# Side-chain replacements in a minibinder against YjdI

The target was the uncharacterized protein YjdI from Escherichia coli O157:H7.

Target sequence: MDQALLDGGYRCYTGEKIDVYFNTAICQHSGNCVRGNGKLFNLKRKPWIMPDEVDVATVVKVIDTCPSGALKYRHK

Starting binder sequence: SEEPSVAELIAAFPEIIDRVMGEDFDKAVEKMSEEKVEKEAKKIAEEILKKDGEYKKMAIKLLKIIRDVLEGKAKKLIERVIELLEAS

The two are predicted to dock like this:
Amino acid sequence: MDQALLDGGYRCYTGEKIDVYFNTAICQHSGNCVRGNGKLFNLKRKPWIMPDEVDVATVVKVIDTCPSGALKYRHK
Amino acid sequence: SEEPSVAELIAAFPEIIDRVMGEDFDKAVEKMSEEKVEKEAKKIAEEILKKDGEYKKMAIKLLKIIRDVLEGKAKKLIERVIELLEAS
């Protein structure tokens, strides 16, 4: 886990190869962050973000299109 | 008639989703008395009702999705929030 992100208000969603971090205080109304993948983001399960549901390249691409910085990732 | 997308719900309610979809929410609510559950439900409903009626309609749709993935007292808390919103 990246402690600097946790200290910055991000919650970590852990995967085998990649972790995803989400910060609600930074979150903006944007379709790019979430509409990029319904397997990665799904409100009908807990946790609602599951990095292992898609390949690492897809996680990176989806998060890199988020303009606000509310989503981050860290390779393992 | 149109159901809001996951992206629309997350954009509108990021703090609600983070709180109630977190792993610690279920444990915290299970420790609450029935009085505290009612108090928390009213607090959440009041926060939502401070906004406009379209926000309320979207919140009800989100909370029904969340209700279906929750169990125990956490589910009952969310059911109570829905009741309060629908009654207002």

All structures and changes in binding described here were predicted by computation, not measured.

## E8A

The replacement E8A, in the binder's first helix, was predicted to be neutral. Neither glutamate nor alanine made a lasting contact with the target, so the acid probably had little to contribute. Neighbouring contacts shifted, with binder I10 reaching target L43 and binder A7 leaving target R35. The starting design remained the running best.

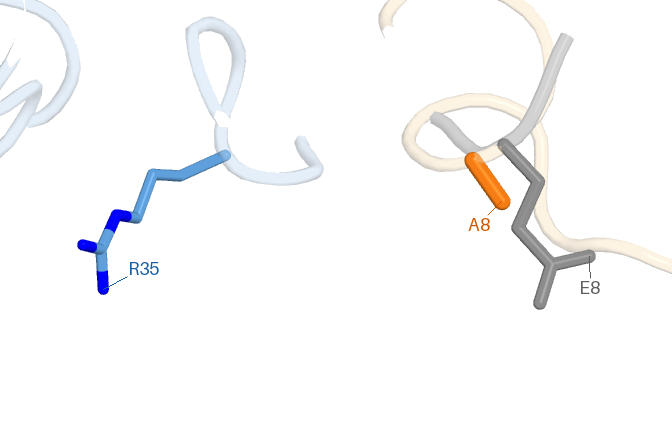
E8A is shown with target R35, with the old side chain in gray, the new one in orange and the target in blue. Each close-up shows one of several predicted models, with close polar atoms joined by dashes; a bond that most other predictions lack is treated as absent in the text.

## P14Y and E15S

With P14Y and E15S together in helix 2, predicted binding was much weaker. Binder P14 had rested against target T24 and C27, while E15 only grazed T24. The variant could not be placed reliably on the target and was dropped. Tyrosine may have been too large for a site that suited the compact proline ring, though its effect could not be separated from the serine's.

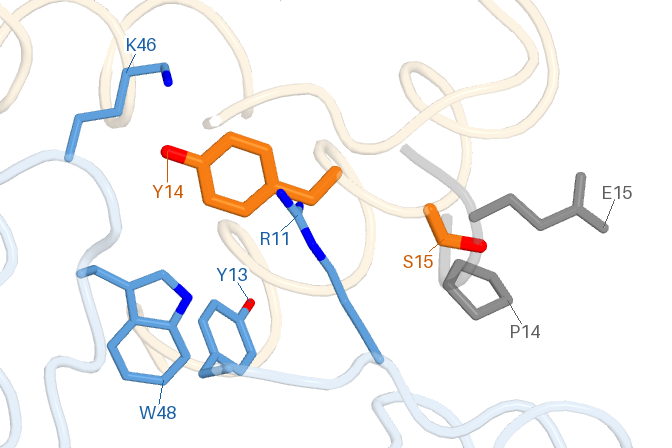
P14Y and E15S are shown with target R11, Y13, K46 and W48, with the old binder laid onto the new pose.

## I10M, M21D and G22Y

Combining I10M, M21D and G22Y was predicted to be strongly deleterious. Binder I10 in helix 1 had lain against target V34 and W48, and M21 in helix 2 against target K46 and W48; the loop residue G22 just brushed target R11 and K46. No convincing binding mode remained, and the replacements were discarded. Putting a carboxylate where methionine had covered a tryptophan was a plausible cost, but any of the three could have contributed.

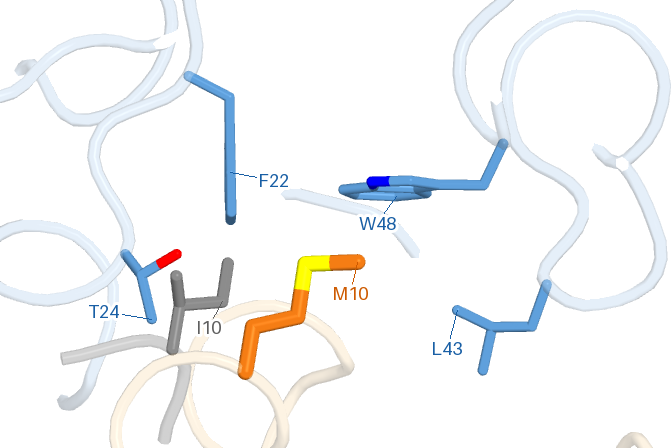
I10M is shown with target F22, T24, L43 and W48, with the old binder superposed on the new pose.

## I65Q

I65Q, in helix 5, left predicted binding essentially unchanged and was not kept. The isoleucine had touched target L43, whereas the more polar glutamine found no regular partner. Binder V6, L9 and I17 also surrounded that leucine, which may explain why this contact was dispensable.

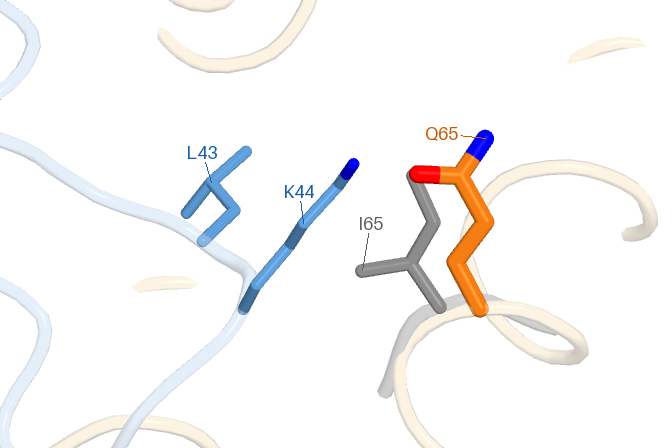
I65Q is shown with target L43 and K44.

## S5W and I10M

Predicted binding was weaker for the variant carrying S5W and I10M. Binder S5, in the loop before helix 1, had made no persistent contact, while I10 had sat against target V34 and W48. The variant's position on the target was uncertain, and it was set aside. Its sharing I10M with an earlier deleterious variant suggested that flexible methionine substituted poorly for branched isoleucine, but neither tested that replacement alone.

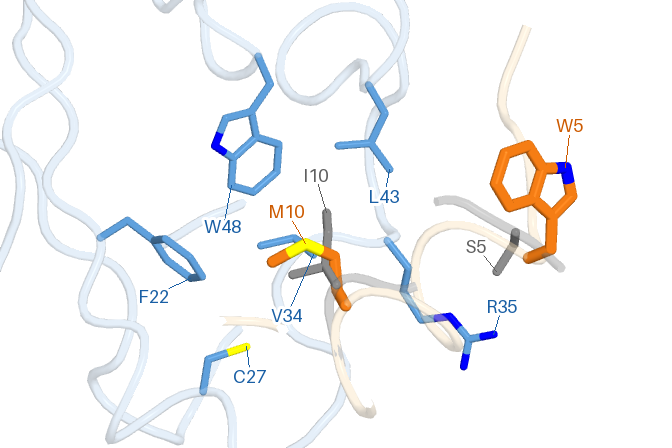
I10M and S5W are shown with target F22, C27, V34, R35, L43 and W48.

## I10Y

On its own, I10Y was predicted to be neutral. The tyrosine retained target V34 and W48, extended to F22 and C27, and hydrogen-bonded to T24. Meanwhile, binder P14 lost target C27, binder I17 lost target W48, and the salt bridge from binder D18 to target R11 disappeared. The larger ring apparently fitted at its neighbours' expense, and the running best kept isoleucine.

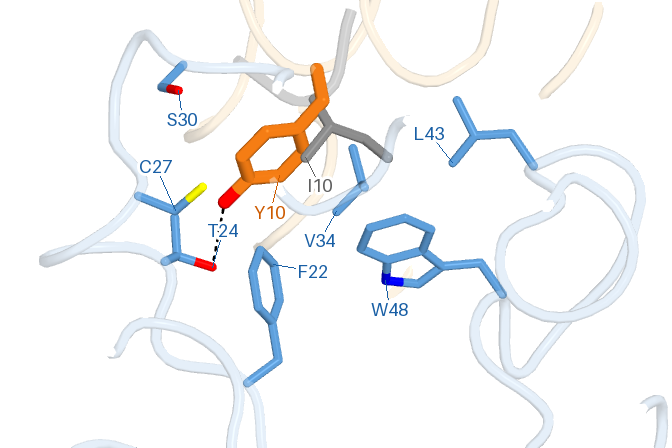
I10Y is shown among target F22, T24, C27, V34, L43 and W48.

## I65T

I65T made no appreciable difference to predicted binding and was not carried forward. Threonine, branched like isoleucine but smaller and more polar, still met target L43. Taken with the glutamine result, this suggested that keeping or losing that contact at binder position 65 mattered little.

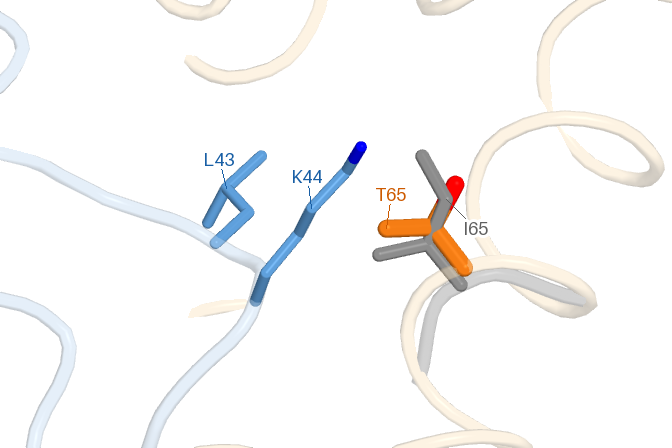
I65T is shown with target L43 and K44.

## R19Y

With R19Y in helix 2, predicted binding was slightly stronger, and this variant became the running best. Neither arginine nor tyrosine engaged the target consistently. The backbone of binder D18 gained a hydrogen bond to target R11, but that bond had also appeared in the neutral E8A and I65Q variants, so the contacts did not explain the small gain.

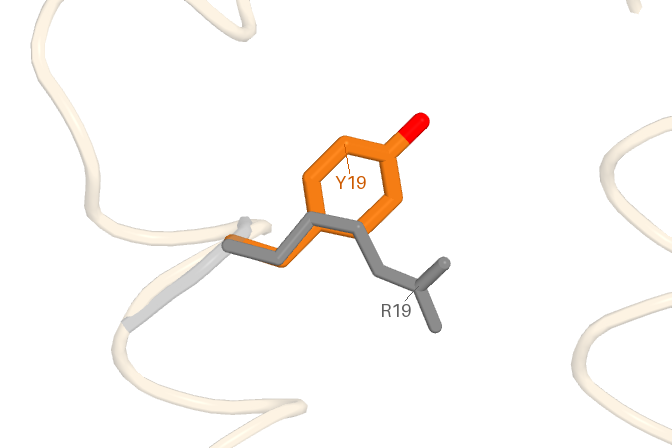
R19Y is shown with no target residue near enough to be drawn.

## D18S

The neighbouring replacement D18S was predicted to be neutral. Binder D18 had formed a salt bridge and a backbone hydrogen bond with target R11 and leaned on T24; serine only skimmed target F22 and T24. New contacts from binder A7 to target G31 and binder A11 to target H29 may have compensated. Aspartate stayed, although its salt bridge appeared less important than the charge pairing implied.

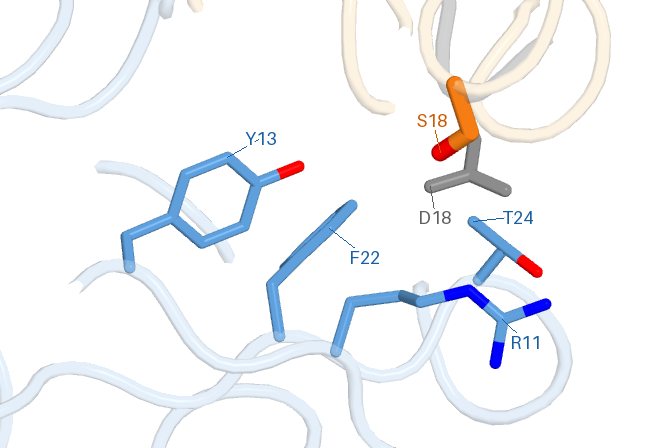
D18S is shown with target R11, Y13, F22 and T24.

## A28E, E34D and L70S

Together, A28E, E34D and L70S were predicted to be beneficial, and all three joined the running best. Binder positions 28 and 34, in helices 3 and 4, had no stable target contact before or after. In the loop following helix 5, L70 had scarcely reached target K46, whereas serine hydrogen-bonded to it. The backbone of binder V20 also bonded to K46, and binder D18 picked up target Y13 and F22.

A small hydroxyl-bearing side chain plausibly suited the lysine's charged tip better than leucine did. No variant isolated L70S, however, so the gain belonged to the set.

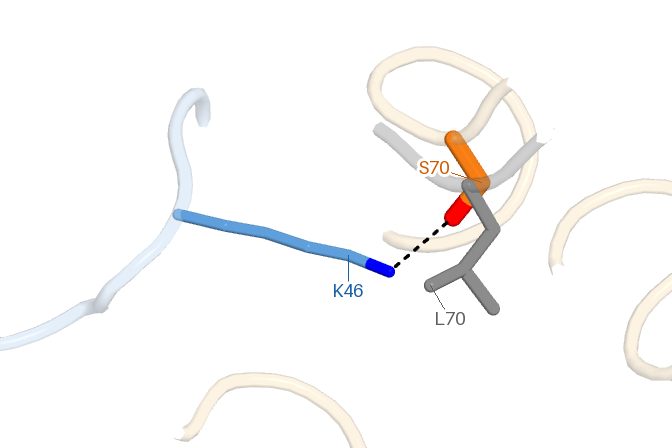
L70S is shown with target K46.

## I10R and I17R

Predicted binding became much weaker with I10R and I17R. These binder isoleucines had flanked target W48 from helices 1 and 2, with I10 also meeting target V34 and I17 meeting target L43. The variant had no well-defined docking position and was rejected. Long, charged side chains probably matched this hydrophobic patch poorly, especially on a target face already rich in lysine and arginine.

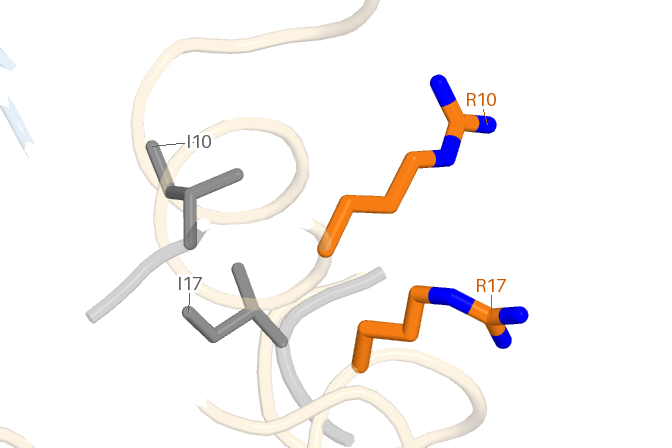
I10R and I17R are shown with the old binder laid onto the new pose and no target residue near enough to be drawn.

## V69N

V69N, at the end of helix 5, was predicted to be deleterious, so valine stayed. It had lain against target K44 and K46, whereas asparagine kept only K44. The hydrocarbon stems of lysines offer a nonpolar surface that probably suited valine better than an amide. The K46 contact had also vanished in the neutral I65Q variant, though, so its loss was at most a partial explanation.

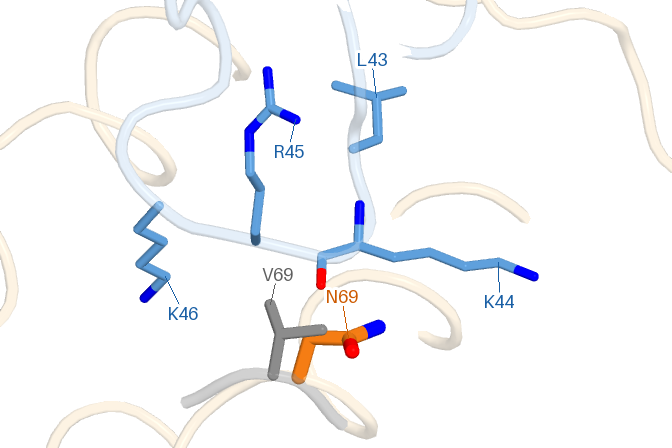
V69N is shown with target L43, K44, R45 and K46.

## E23P

For E23P, in the loop between helices 2 and 3, predicted binding was stronger, and the running best took on the proline. The glutamate had rested on target P47; proline instead settled against R11 and Y13 on a target strand. Proline rings often sit well against aromatic side chains, and the restricted backbone may also have steadied the loop.

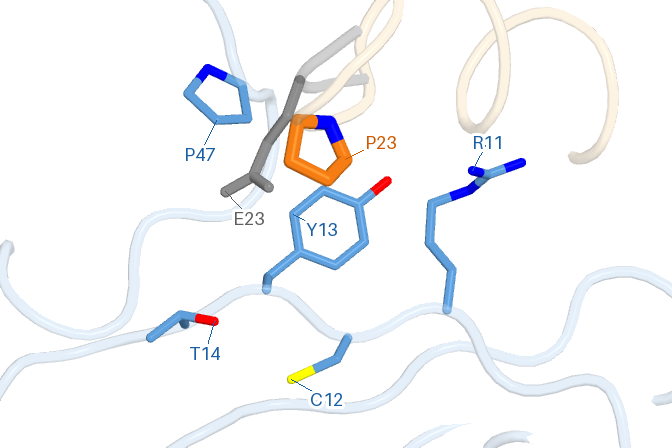
E23P is shown with target R11, C12, Y13, T14 and P47.

## I17M and P23D

The pair I17M and P23D was predicted to be strongly deleterious and was not retained. Binder I17 had contacted target L43 and W48, and P23 had contacted target R11 and Y13; afterwards, the complex was too uncertain to assign contacts. Losing proline presumably undid its benefit. Yet an acidic residue at position 23 had earlier been compatible with docking, so the shorter aspartate, the reshaped side chain at 17, or both may have added to the cost.

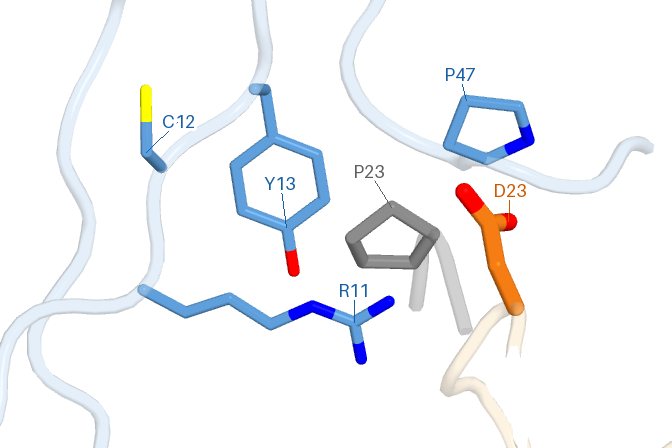
P23D is shown with target R11, C12, Y13 and P47.

## D18A and G22P

When D18A accompanied G22P, predicted binding was far weaker. By then binder D18 touched target F22 and T24, paired with R11 and hydrogen-bonded to Y13, while G22 lay at the fringe of target Y13 and P47. No dependable arrangement emerged, and the running best stood.

The earlier tolerance of D18S cast suspicion on G22P, since glycine permits loop conformations that proline cannot adopt. Still, D18 had acquired more partners since then, and its loss could not be excluded as a cause.

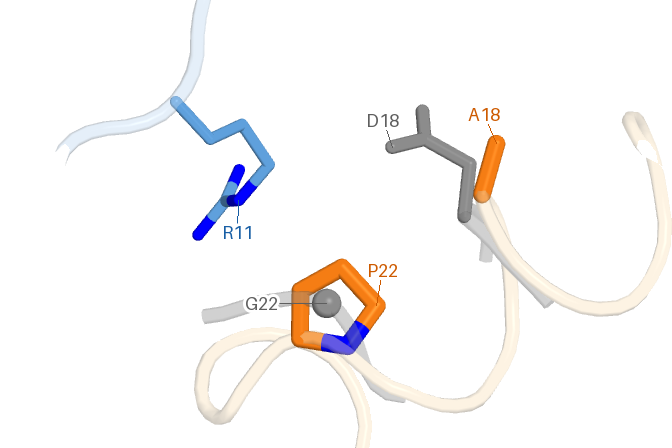
D18A and G22P are shown with target R11, with the old binder superposed on the new pose.

## V6E and A7E

V6E and A7E, adjacent in helix 1, were jointly predicted to be beneficial and entered the running best. Binder E6 preserved valine's contact with target L43 and added a hydrogen bond to that residue's backbone. Where A7 had hardly reached target V34, E7 lay along target R35 and hydrogen-bonded to the backbone of G36.

Glutamate seemed well matched to this basic target loop, offering a stem for packing and a carboxylate for backbone amides. The share owed to each replacement remained unknown.

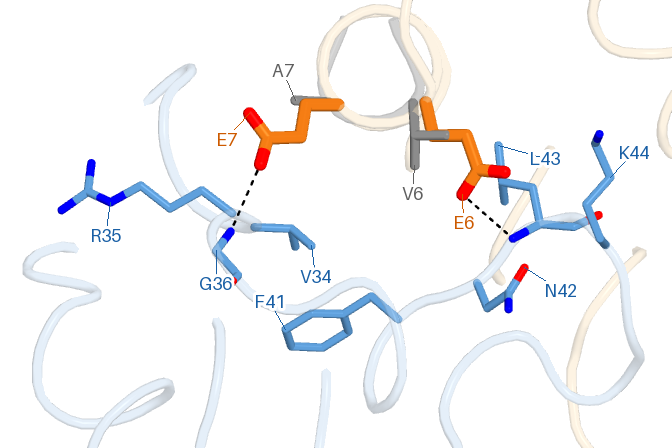
V6E and A7E are shown with target V34, R35, G36, F41, N42, L43 and K44.

## I17V

Predicted binding stayed about level with I17V in helix 2. Valine, one carbon smaller but similarly branched, still reached target L43 and W48, which probably explained why the trimming was tolerated. The running best retained isoleucine.

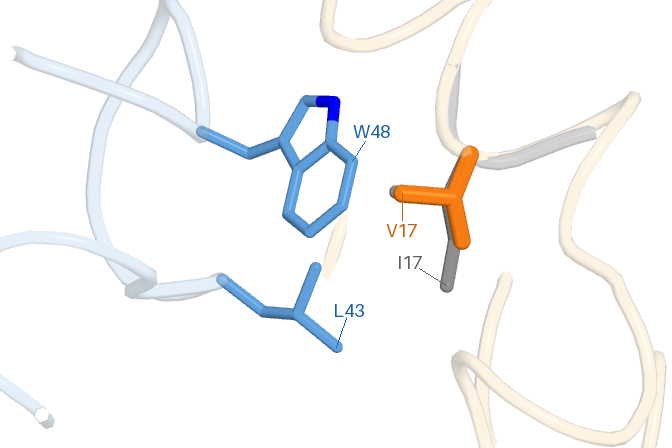
I17V is shown with target L43 and W48.

## The resulting design

The overall best carried V6E, A7E, R19Y, E23P, A28E, E34D and L70S. Its predicted binding was much stronger than that of the starting design, and its interface was modelled with confidence.

Final binder sequence: SEEPSEEELIAAFPEIIDYVMGPDFDKEVEKMSDEKVEKEAKKIAEEILKKDGEYKKMAIKLLKIIRDVSEGKAKKLIERVIELLEAS

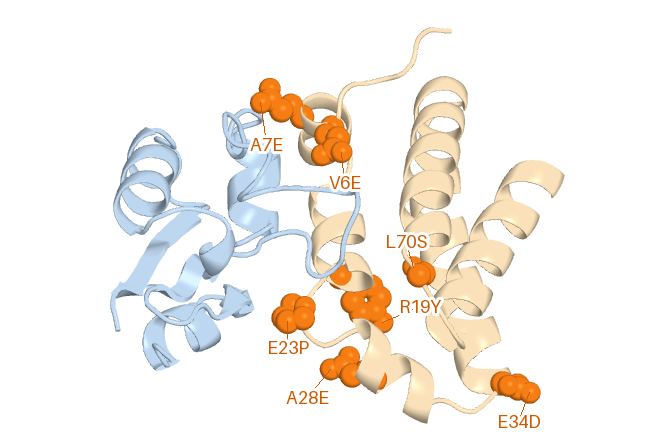
The whole final complex is shown with the target in pale blue, the binder in pale orange and the side chains that differ from the start as orange spheres.

## What YjdI wanted from a binder

The predictions favored a hydrophobic centre, with binder L9, I10, I17 and M21 covering the patch formed by target V34, L43 and W48, and compact P14 beside target F22 and C27. Tyrosine at 10 and valine at 17 were tolerated without benefit. Every variant that put a charge at 10, 17 or 21, methionine at 10 or 17, or tyrosine at 14 had weaker predicted binding, although each carried more than one replacement.

Around that centre, the predictions favored acids and hydrogen-bonding groups facing the target's basic loops: binder E6 and E7 at the backbone of target L43 and G36, and binder D26 and S70 at target K46. Nonpolar valine was preferred to asparagine at binder position 69, whereas position 65 accepted polar side chains and position 18 accepted serine.

Next to target R11 and Y13, the favored binder loop held glycine at 22 and proline at 23. The proline was predicted to be beneficial on its own, while both combinations that replaced the glycine were predicted to be strongly deleterious, making bulky or rigid residues at 22 a risk to avoid.